# Designing an antibody Fv against a heavy metal transport/detoxification protein

The target is a heavy metal transport/detoxification protein from Thermodesulfobium, or possibly one domain of it. All structures and binding outcomes here are computed predictions, not experimental measurements.

Target sequence: MKVYVSGMTCMHCKMTVERLFSQIDGVEKVEVDLTTGIVNVKSSKNISKEVLEKSLEDTAYKVEKVEY

Starting design: VH: EVQLVESGPALVKPTQTLTLTCSFSGFSLSDKLTGVSWIRQPPGKALEWLALILDYRNSDYITYSSSLKTRLTISKDTSKSQVVLTMTNMDPVDTATYYCARVEHLPKSGGSALDLWGRGTLVTVSS VL: QPVLTQPPSASGTPGQRVTISCSGSSSIIGGSSISWYQQVPGTAPKLLIYGDDKRPSGVPDRFSGSKSATSASLAISGLQSEDEADYYCAAEPSKDDVSYVFGGGTKLTVL

Computed backbone of the complex, before any changes:
């Protein structure tokens, strides 16, 4: 799945989103592209936009769009 | 209760290798992107960032100042709550107070900062 | 040439508002999170501002940060004698790694 995330401007930003999304149950792999703001998520189960948003609730990053 | 303390020799001769230890307590470097950075300050001069270490993808993630990269090595021992900096080929211009500081992702910021500093240790490089 | 440029000194009188600038390229200033550090003479630096404009717990709200495309600013309102210190801005110069660069520092004198 592709997750469009705004507000990621730095390498530590990328690492933070990778860590937080990786803590979601069923997530197997997370790859952040800082240039596009696209996060590629491989998971064993469906991950809703709401779950992704909650994972980032304490950050400055926002889920803009999810493509399944 | 959260603190970092620098230790190492106060005096080093030119060409020798400096080894500094940062001992910290009240936090862990394990897998939360909390890191330790080394910064130095020559007497009366500006802060200069040297190096950083943190855990990333179950491995040590390390960066160095580009101008000093060939002289620096940083490592950590998570079980001892220690970070070690080695700087080779010391010169009198390397005389400075050396600090270790915690690197932390600060929520709502969209970045990281050096949120806690040790008191520093003065290293003098002289014959 | 320095990546971040600060004025070497600044001054003000108690109760005044003082600003300290930190200049750099748009990729560094506009493209990264700016932090500010206070160093009282003889002491270690202390985090004052992070994320361009956010205060950690325990920092008074008379300290504020802001930035434009090529400049960041630290403002101190209601200036007090204990604000006499050196002030450093810092940025992350690269998107490819976690690294830092400091400005040259500004010595603030409270007259």

Numbering runs sequentially along each chain. H: marks the antibody's heavy chain and L: its light chain; unprefixed residues belong to the target.

The starting design sits against the helix bearing Met11 to Arg19 and the neighbouring loops. H:Leu33, H:Leu54, H:Tyr56, H:Tyr61 and L:Val98 surround Met15, while H:Arg57 forms a salt bridge with Glu18. From CDR-H3, H:His105 lies against His12 and Thr16 and hydrogen-bonds to Tyr61, and H:Lys108 reaches Glu57 and Asp58. L:Glu92 rests on Cys10.

Each mutant is made from, and compared with, the best design so far, called the reference.

## H:tyrosine 61 to glutamine and H:serine 109 to lysine

Predicted binding is greatly reduced, and no reliable pose emerges. H:Tyr61 covers Met15 in the reference, whereas H:Ser109 only grazes Ala60. Polar glutamine may be a poor cover for methionine, though the lysine could also be responsible.

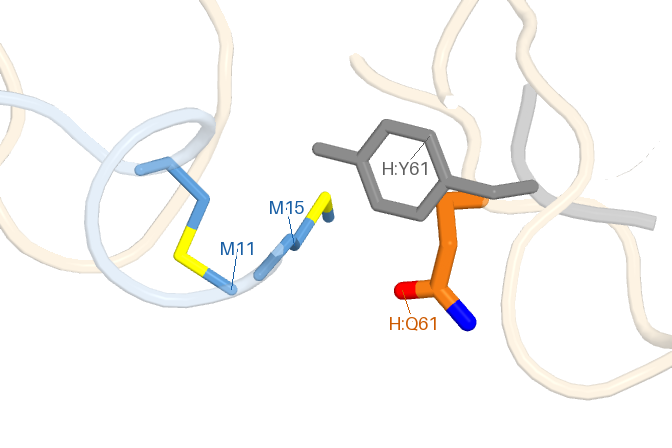
H:tyrosine 61 to glutamine beside Met11 and Met15, with the old side chain gray, the new one orange and target residues blue. In every panel, a dashed line is a polar contact in that particular model; the text goes by what most predictions agree on, which may be fewer bonds.

## H:aspartate 31 to tryptophan, H:lysine 32 to phenylalanine and L:glutamate 92 to tyrosine

The modelled interaction gets much weaker, with no dependable placement. The original heavy-chain residues only brush Arg19, and L:Glu92 meets Cys10. Three aromatic rings may be too much bulk for these sites.

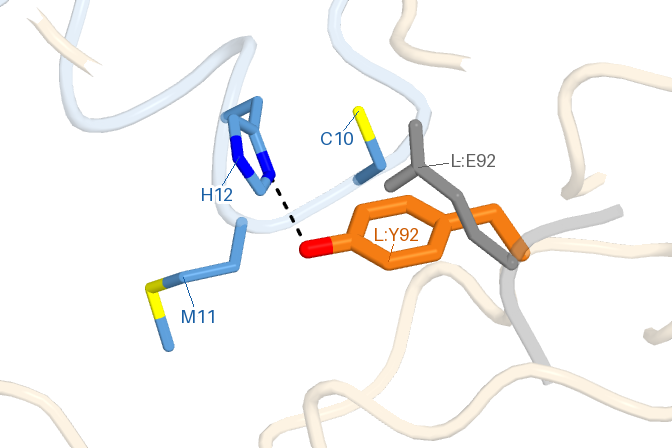
L:glutamate 92 to tyrosine beside Cys10, Met11 and His12.

## H:arginine 57 to lysine, H:serine 109 to glycine and L:glutamate 92 to arginine

This mutant has sharply reduced predicted binding and an uncertain pose. Lysine keeps the charge that pairs with Glu18 but lacks arginine's forked hydrogen-bonding group. The charge reversal beside Cys10, or a looser CDR-H3, could matter as much.

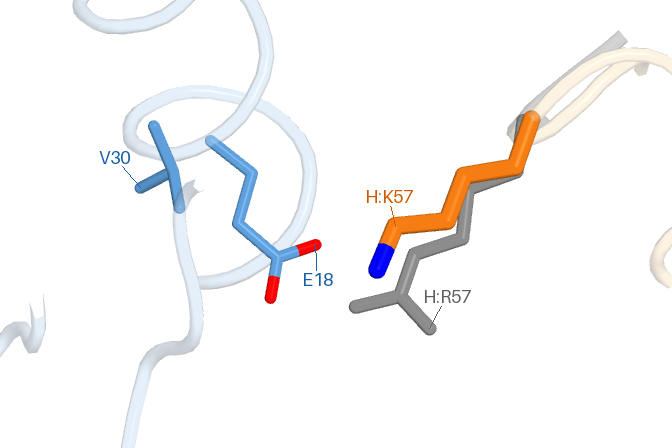
H:arginine 57 to lysine with Glu18 and Val30.

## H:lysine 32 to glycine and H:histidine 105 to glutamate

Predicted binding is greatly improved. Where H:His105 hydrogen-bonds only to Tyr61, H:Glu105 bonds to His12, Thr16 and Tyr61. A carboxylate accepts hydrogen bonds in several directions, which suits this cluster of donors. H:Leu33 also gains contact with Thr16, and H:Lys108 bonds to the Thr59 backbone.

H:Gly32 skims Arg19 as the lysine did. The glutamate is therefore the likelier cause, although removing a positive charge near Arg19 may help. Both mutations enter the reference.

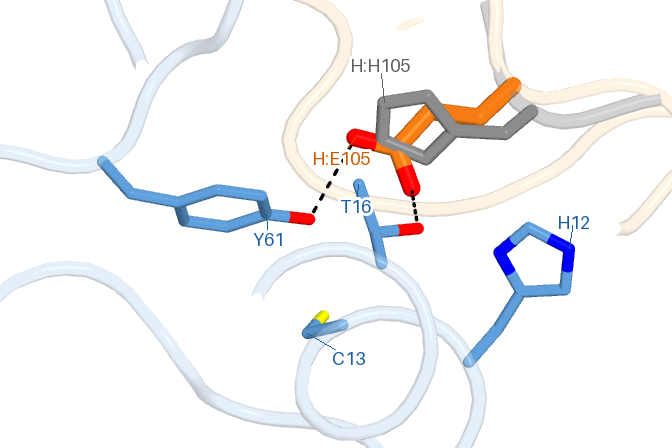
H:histidine 105 to glutamate among His12, Cys13, Thr16 and Tyr61.

## H:glutamate 105 to aspartate and L:lysine 95 to isoleucine

The modelled interaction becomes far weaker. Aspartate, one carbon shorter, keeps the bonds to His12 and Thr16 but misses Tyr61. H:Lys108 loses Glu57 and Asp58, while H:Pro107 picks up Thr59 and Ala60, suggesting that the loop shifts. L:Ile95 meets Leu34 where the lysine met Thr9, so the shorter acid may not be the only cause.

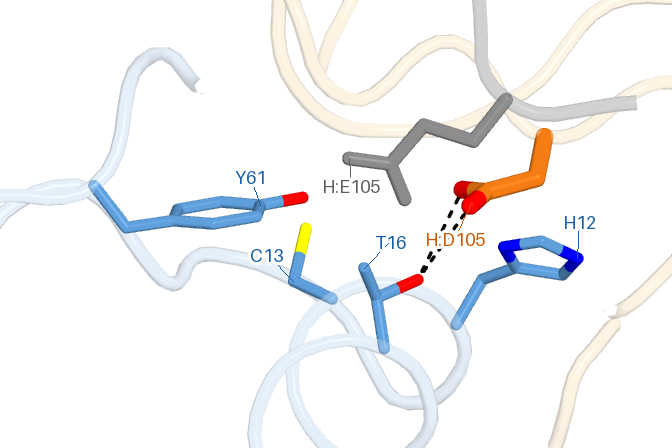
H:glutamate 105 to aspartate among His12, Cys13, Thr16 and Tyr61.

## H:aspartate 31 to glutamate, H:lysine 108 to glycine and L:aspartate 97 to serine

Predicted binding is reduced. H:Gly108 retains the main-chain bond to Asp58 but loses lysine's packing and its bonds to the Glu57 and Thr59 backbones. That loss plausibly outweighs any relief from repulsion by Lys62. H:Glu31 makes no lasting contact, and L:Ser97 stays at the edge of Met11.

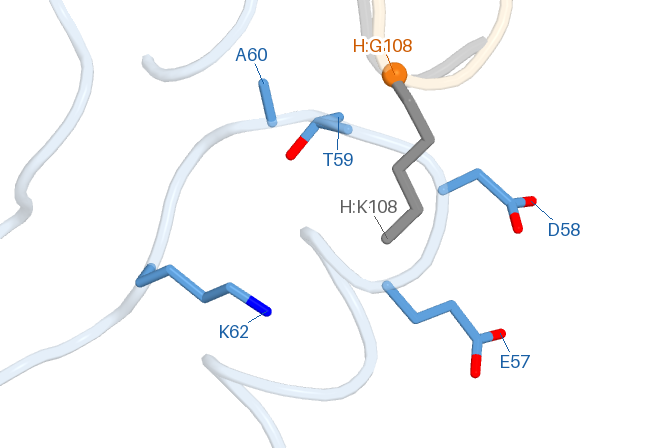
H:lysine 108 to glycine beside Glu57, Asp58, Thr59, Ala60 and Lys62.

## H:leucine 54 to isoleucine and H:glycine 111 to proline

A large reduction in predicted binding follows, without a trustworthy pose. Both original residues touch the target only lightly, H:Leu54 at His12 and Met15, and H:Gly111 at Cys10, Cys13 and Tyr61. Proline restricts the backbone and removes its amide hydrogen, which may distort CDR-H3. Isoleucine's different branching could contribute.

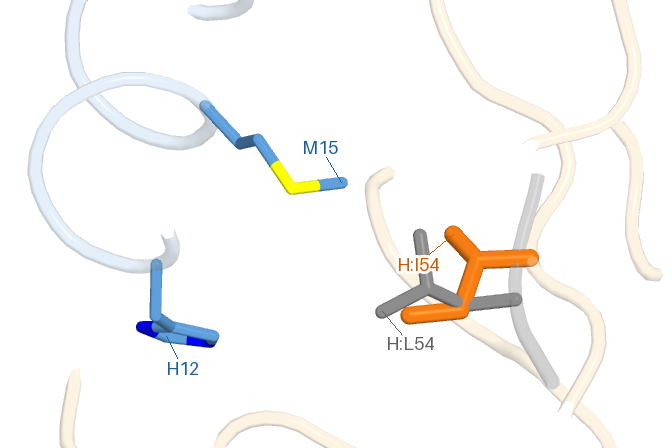
H:leucine 54 to isoleucine beside His12 and Met15.

## H:lysine 108 to glycine, L:serine 32 to asparagine and L:glutamate 92 to histidine

Here the modelled interaction gets much weaker. H:Gly108 again keeps only its bond to Asp58. The new light-chain residues lose touch with Thr9 and Cys10, and H:Leu33 loses its backbone bond to His12. The drop exceeds that of the earlier H:Gly108 mutant, hinting at an added light-chain cost.

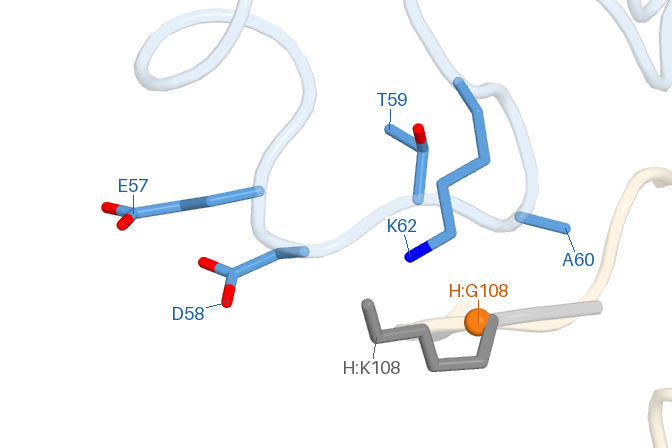
H:lysine 108 to glycine with Glu57, Asp58, Thr59, Ala60 and Lys62.

## L:serine 32 to tyrosine and L:glutamate 92 to tryptophan

Predicted binding is strongly reduced. L:Tyr32 lies more fully against Thr9 than serine does, and L:Trp92 keeps contact with Cys10. Elsewhere, however, H:Glu105 loses its bond to His12 and its packing against Tyr61, and H:Lys108 releases Glu57. The added bulk may push the target off CDR-H3.

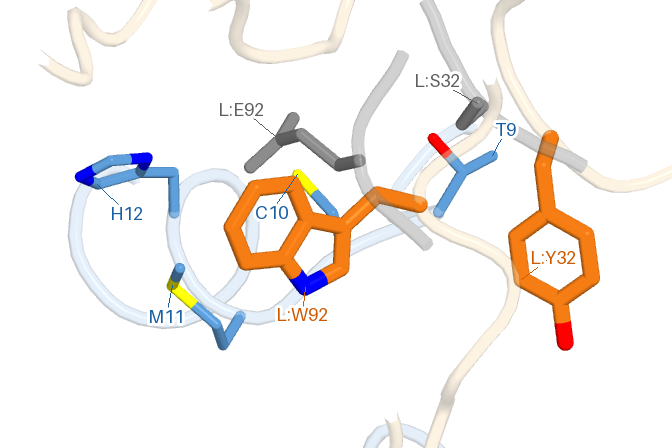
L:serine 32 to tyrosine and L:glutamate 92 to tryptophan beside Thr9, Cys10, Met11 and His12.

## H:aspartate 31 to arginine, H:tyrosine 61 to tryptophan and L:serine 32 to tyrosine

The modelled interaction gets stronger. H:Trp61 spans Met11 as well as Met15, its broad ring suiting their flexible, nonpolar side chains. L:Tyr32 covers Thr9 and Cys10, while H:Arg31 has no steady partner. New hydrogen bonds join H:Arg57 to the Val30 backbone, the H:Gly111 backbone to Tyr61, and the backbones of L:Ser94 and Met11.

No single mutation can be credited, and all three enter the reference. Since L:Tyr32 is accommodated here, suspicion for the preceding mutant falls on L:Trp92 or on the pairing.

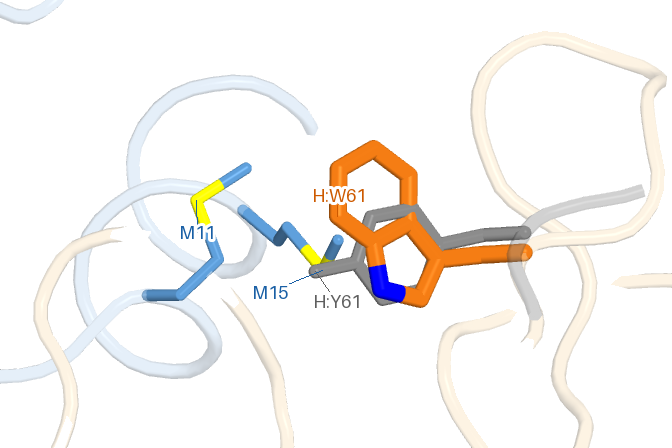
H:tyrosine 61 to tryptophan beside Met11 and Met15.

## H:proline 107 to isoleucine, L:tyrosine 32 to tryptophan and L:glutamate 92 to serine

Predicted binding is much reduced, and the complex cannot be placed reliably. H:Pro107 hardly reaches Asp58 but may hold its loop in shape. Tryptophan may fit Thr9 and Cys10 less well than tyrosine, and losing L:Glu92, now only lightly touching Cys10 and His12, is another possible cause.

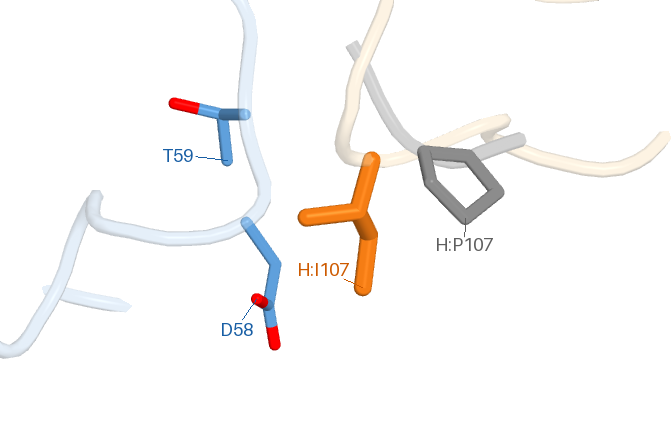
H:proline 107 to isoleucine near Asp58 and Thr59, with the mutant laid onto the reference pose.

## H:tyrosine 56 to tryptophan and H:glycine 110 to leucine

These mutations make the modelled interaction far weaker and leave the pose unresolved. H:Tyr56 covers both methionines and hydrogen-bonds to Glu18, a bond tryptophan may not reproduce. H:Gly110 lies close to Cys10, Cys13, Ala60 and Tyr61, where leucine may lack room.

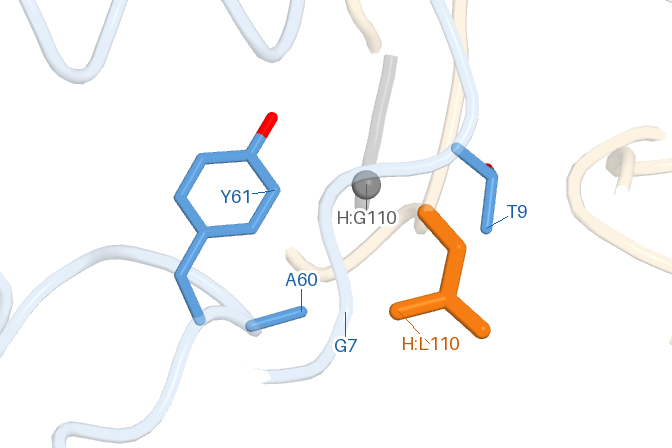
H:glycine 110 to leucine with Gly7, Thr9, Ala60 and Tyr61.

## H:tyrosine 56 to leucine and H:glutamate 105 to asparagine

Predicted binding is heavily reduced, with no settled pose. Leucine has no hydroxyl for Glu18, and asparagine lacks the length and charge of the glutamate linking His12, Thr16 and Tyr61. Either loss could suffice.

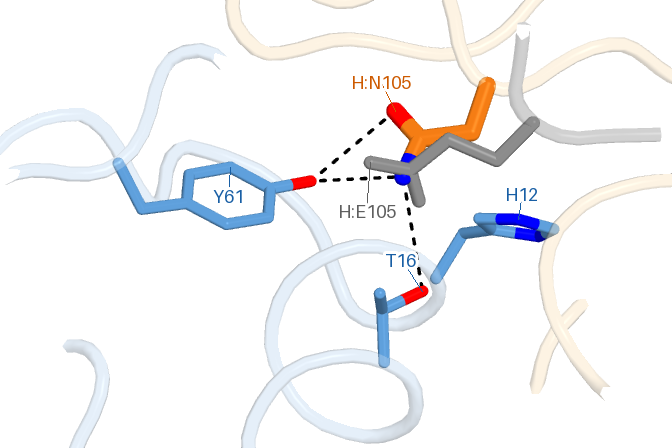
H:glutamate 105 to asparagine among His12, Thr16 and Tyr61.

## H:leucine 33 to phenylalanine, H:glycine 110 to isoleucine and L:glycine 31 to lysine

The modelled interaction is much weaker and its geometry uncertain. In the reference, H:Leu33 nestles among His12, Met15 and Thr16, and the L:Gly31 backbone bonds to Thr9. All three replacements add volume close to the target, so crowding is plausible.

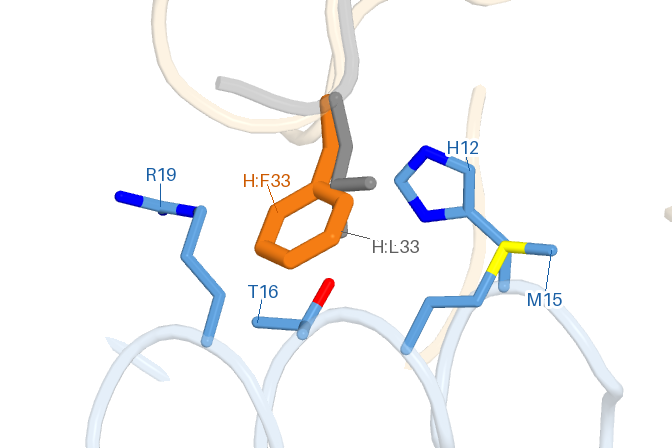
H:leucine 33 to phenylalanine near His12, Met15, Thr16 and Arg19, with the mutant laid onto the reference pose.

## H:glycine 111 to lysine and L:aspartate 96 to glutamate

This pair greatly reduces predicted binding. H:Lys111 trades glycine's backbone bond to Tyr61 for a bond to Thr9 and packing against Cys13 and Tyr61. H:Glu105 gains a salt bridge with Arg19 but loses its bonds to His12 and Tyr61, and H:Leu33 loses its bond to His12. L:Glu96 remains marginal at Met11. The lysine probably displaces the loop, costing more than its new contacts repay.

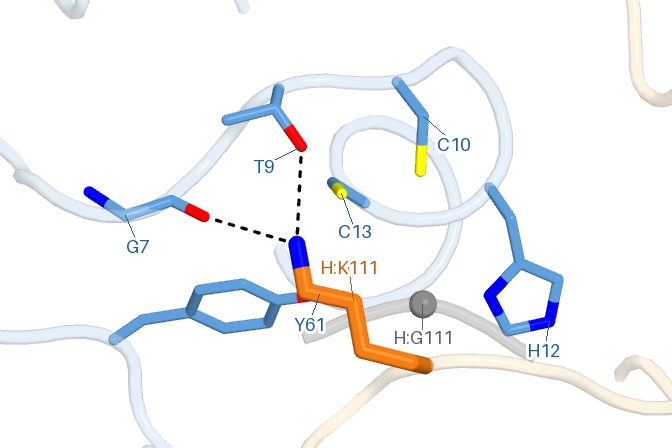
H:glycine 111 to lysine with Gly7, Thr9, Cys10, His12, Cys13 and Tyr61.

## H:leucine 33 to phenylalanine, L:glutamate 92 to arginine and L:aspartate 97 to glutamate

Predicted binding is far weaker, and no convincing pose forms. Phenylalanine may crowd the helix at His12, Met15 and Thr16. The light-chain residues being replaced only skim Cys10, Met11 and His12, so their contacts explain little.

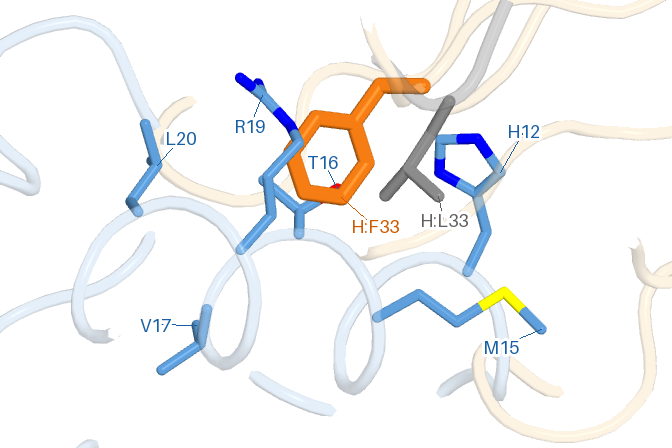
H:leucine 33 to phenylalanine near His12, Met15, Thr16, Val17, Arg19 and Leu20, with the mutant laid onto the reference pose.

## H:leucine 33 to asparagine and L:glutamate 92 to aspartate

The modelled interaction gets considerably weaker. H:Asn33 keeps Met15 and gains a bond to Thr16, but loses His12. L:Asp92 only grazes Thr9 and Cys10. Although H:Tyr56 gains packing, H:Trp61 leaves Met15, H:Glu105 loses its bond to His12, and H:Lys108 loses its bond to Asp58. Leucine's nonpolar shape may seat the helix better.

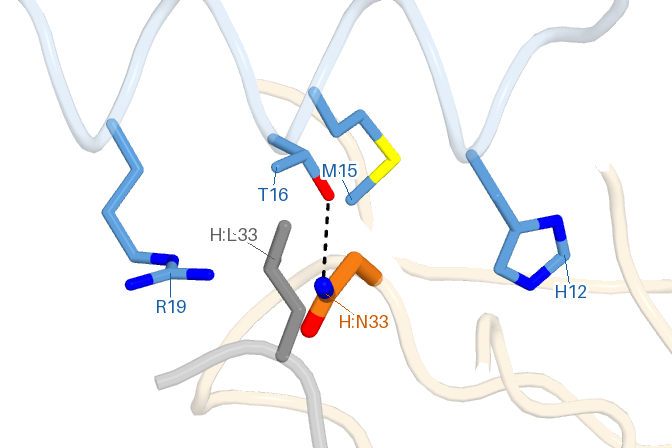
H:leucine 33 to asparagine beside His12, Met15, Thr16 and Arg19.

## What this target wants from a binder

The best design carries H:Arg31, H:Gly32, H:Trp61, H:Glu105 and L:Tyr32. Its predicted binding is greatly improved over the start, and its interface is modelled with confidence.

Final design: VH: EVQLVESGPALVKPTQTLTLTCSFSGFSLSRGLTGVSWIRQPPGKALEWLALILDYRNSDWITYSSSLKTRLTISKDTSKSQVVLTMTNMDPVDTATYYCARVEELPKSGGSALDLWGRGTLVTVSS VL: QPVLTQPPSASGTPGQRVTISCSGSSSIIGGYSISWYQQVPGTAPKLLIYGDDKRPSGVPDRFSGSKSATSASLAISGLQSEDEADYYCAAEPSKDDVSYVFGGGTKLTVL

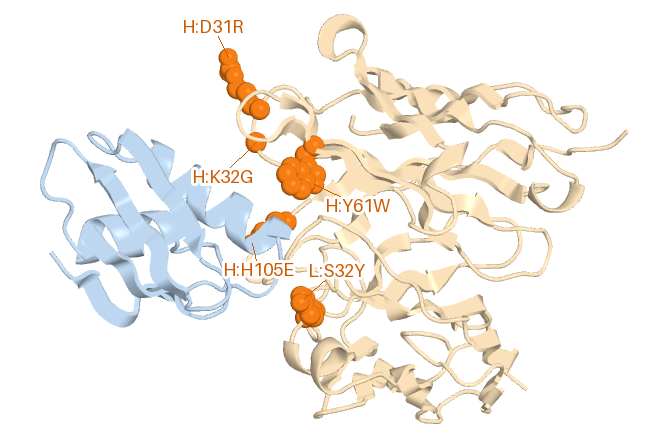
The final complex, with the target pale blue, the binder pale orange and side chains that differ from the start as orange spheres.

The predictions favor a nonpolar cover for Met11 and Met15, supplied by H:Leu33, H:Leu54, H:Tyr56, H:Trp61 and L:Val98. Beside it, they favor an acid long enough to reach His12, Thr16 and Tyr61 together, as H:Glu105 does. At the edges, H:Tyr56 and H:Arg57 offer hydrogen-bond donors to Glu18, H:Lys108 holds the backbone from Glu57 to Thr59, and L:Tyr32 covers Thr9 and Cys10.

Because every mutant combines mutations, the cautions are inferences. The predictions favor keeping H:Gly110 and H:Gly111 small and retaining L:Glu92, since every mutant replacing it fares much worse despite its modest contacts. They argue against an aromatic or polar substitute for H:Leu33, against shortening H:Glu105 or H:Lys108, and against new contacts gained at the expense of the hydrogen bonds around His12.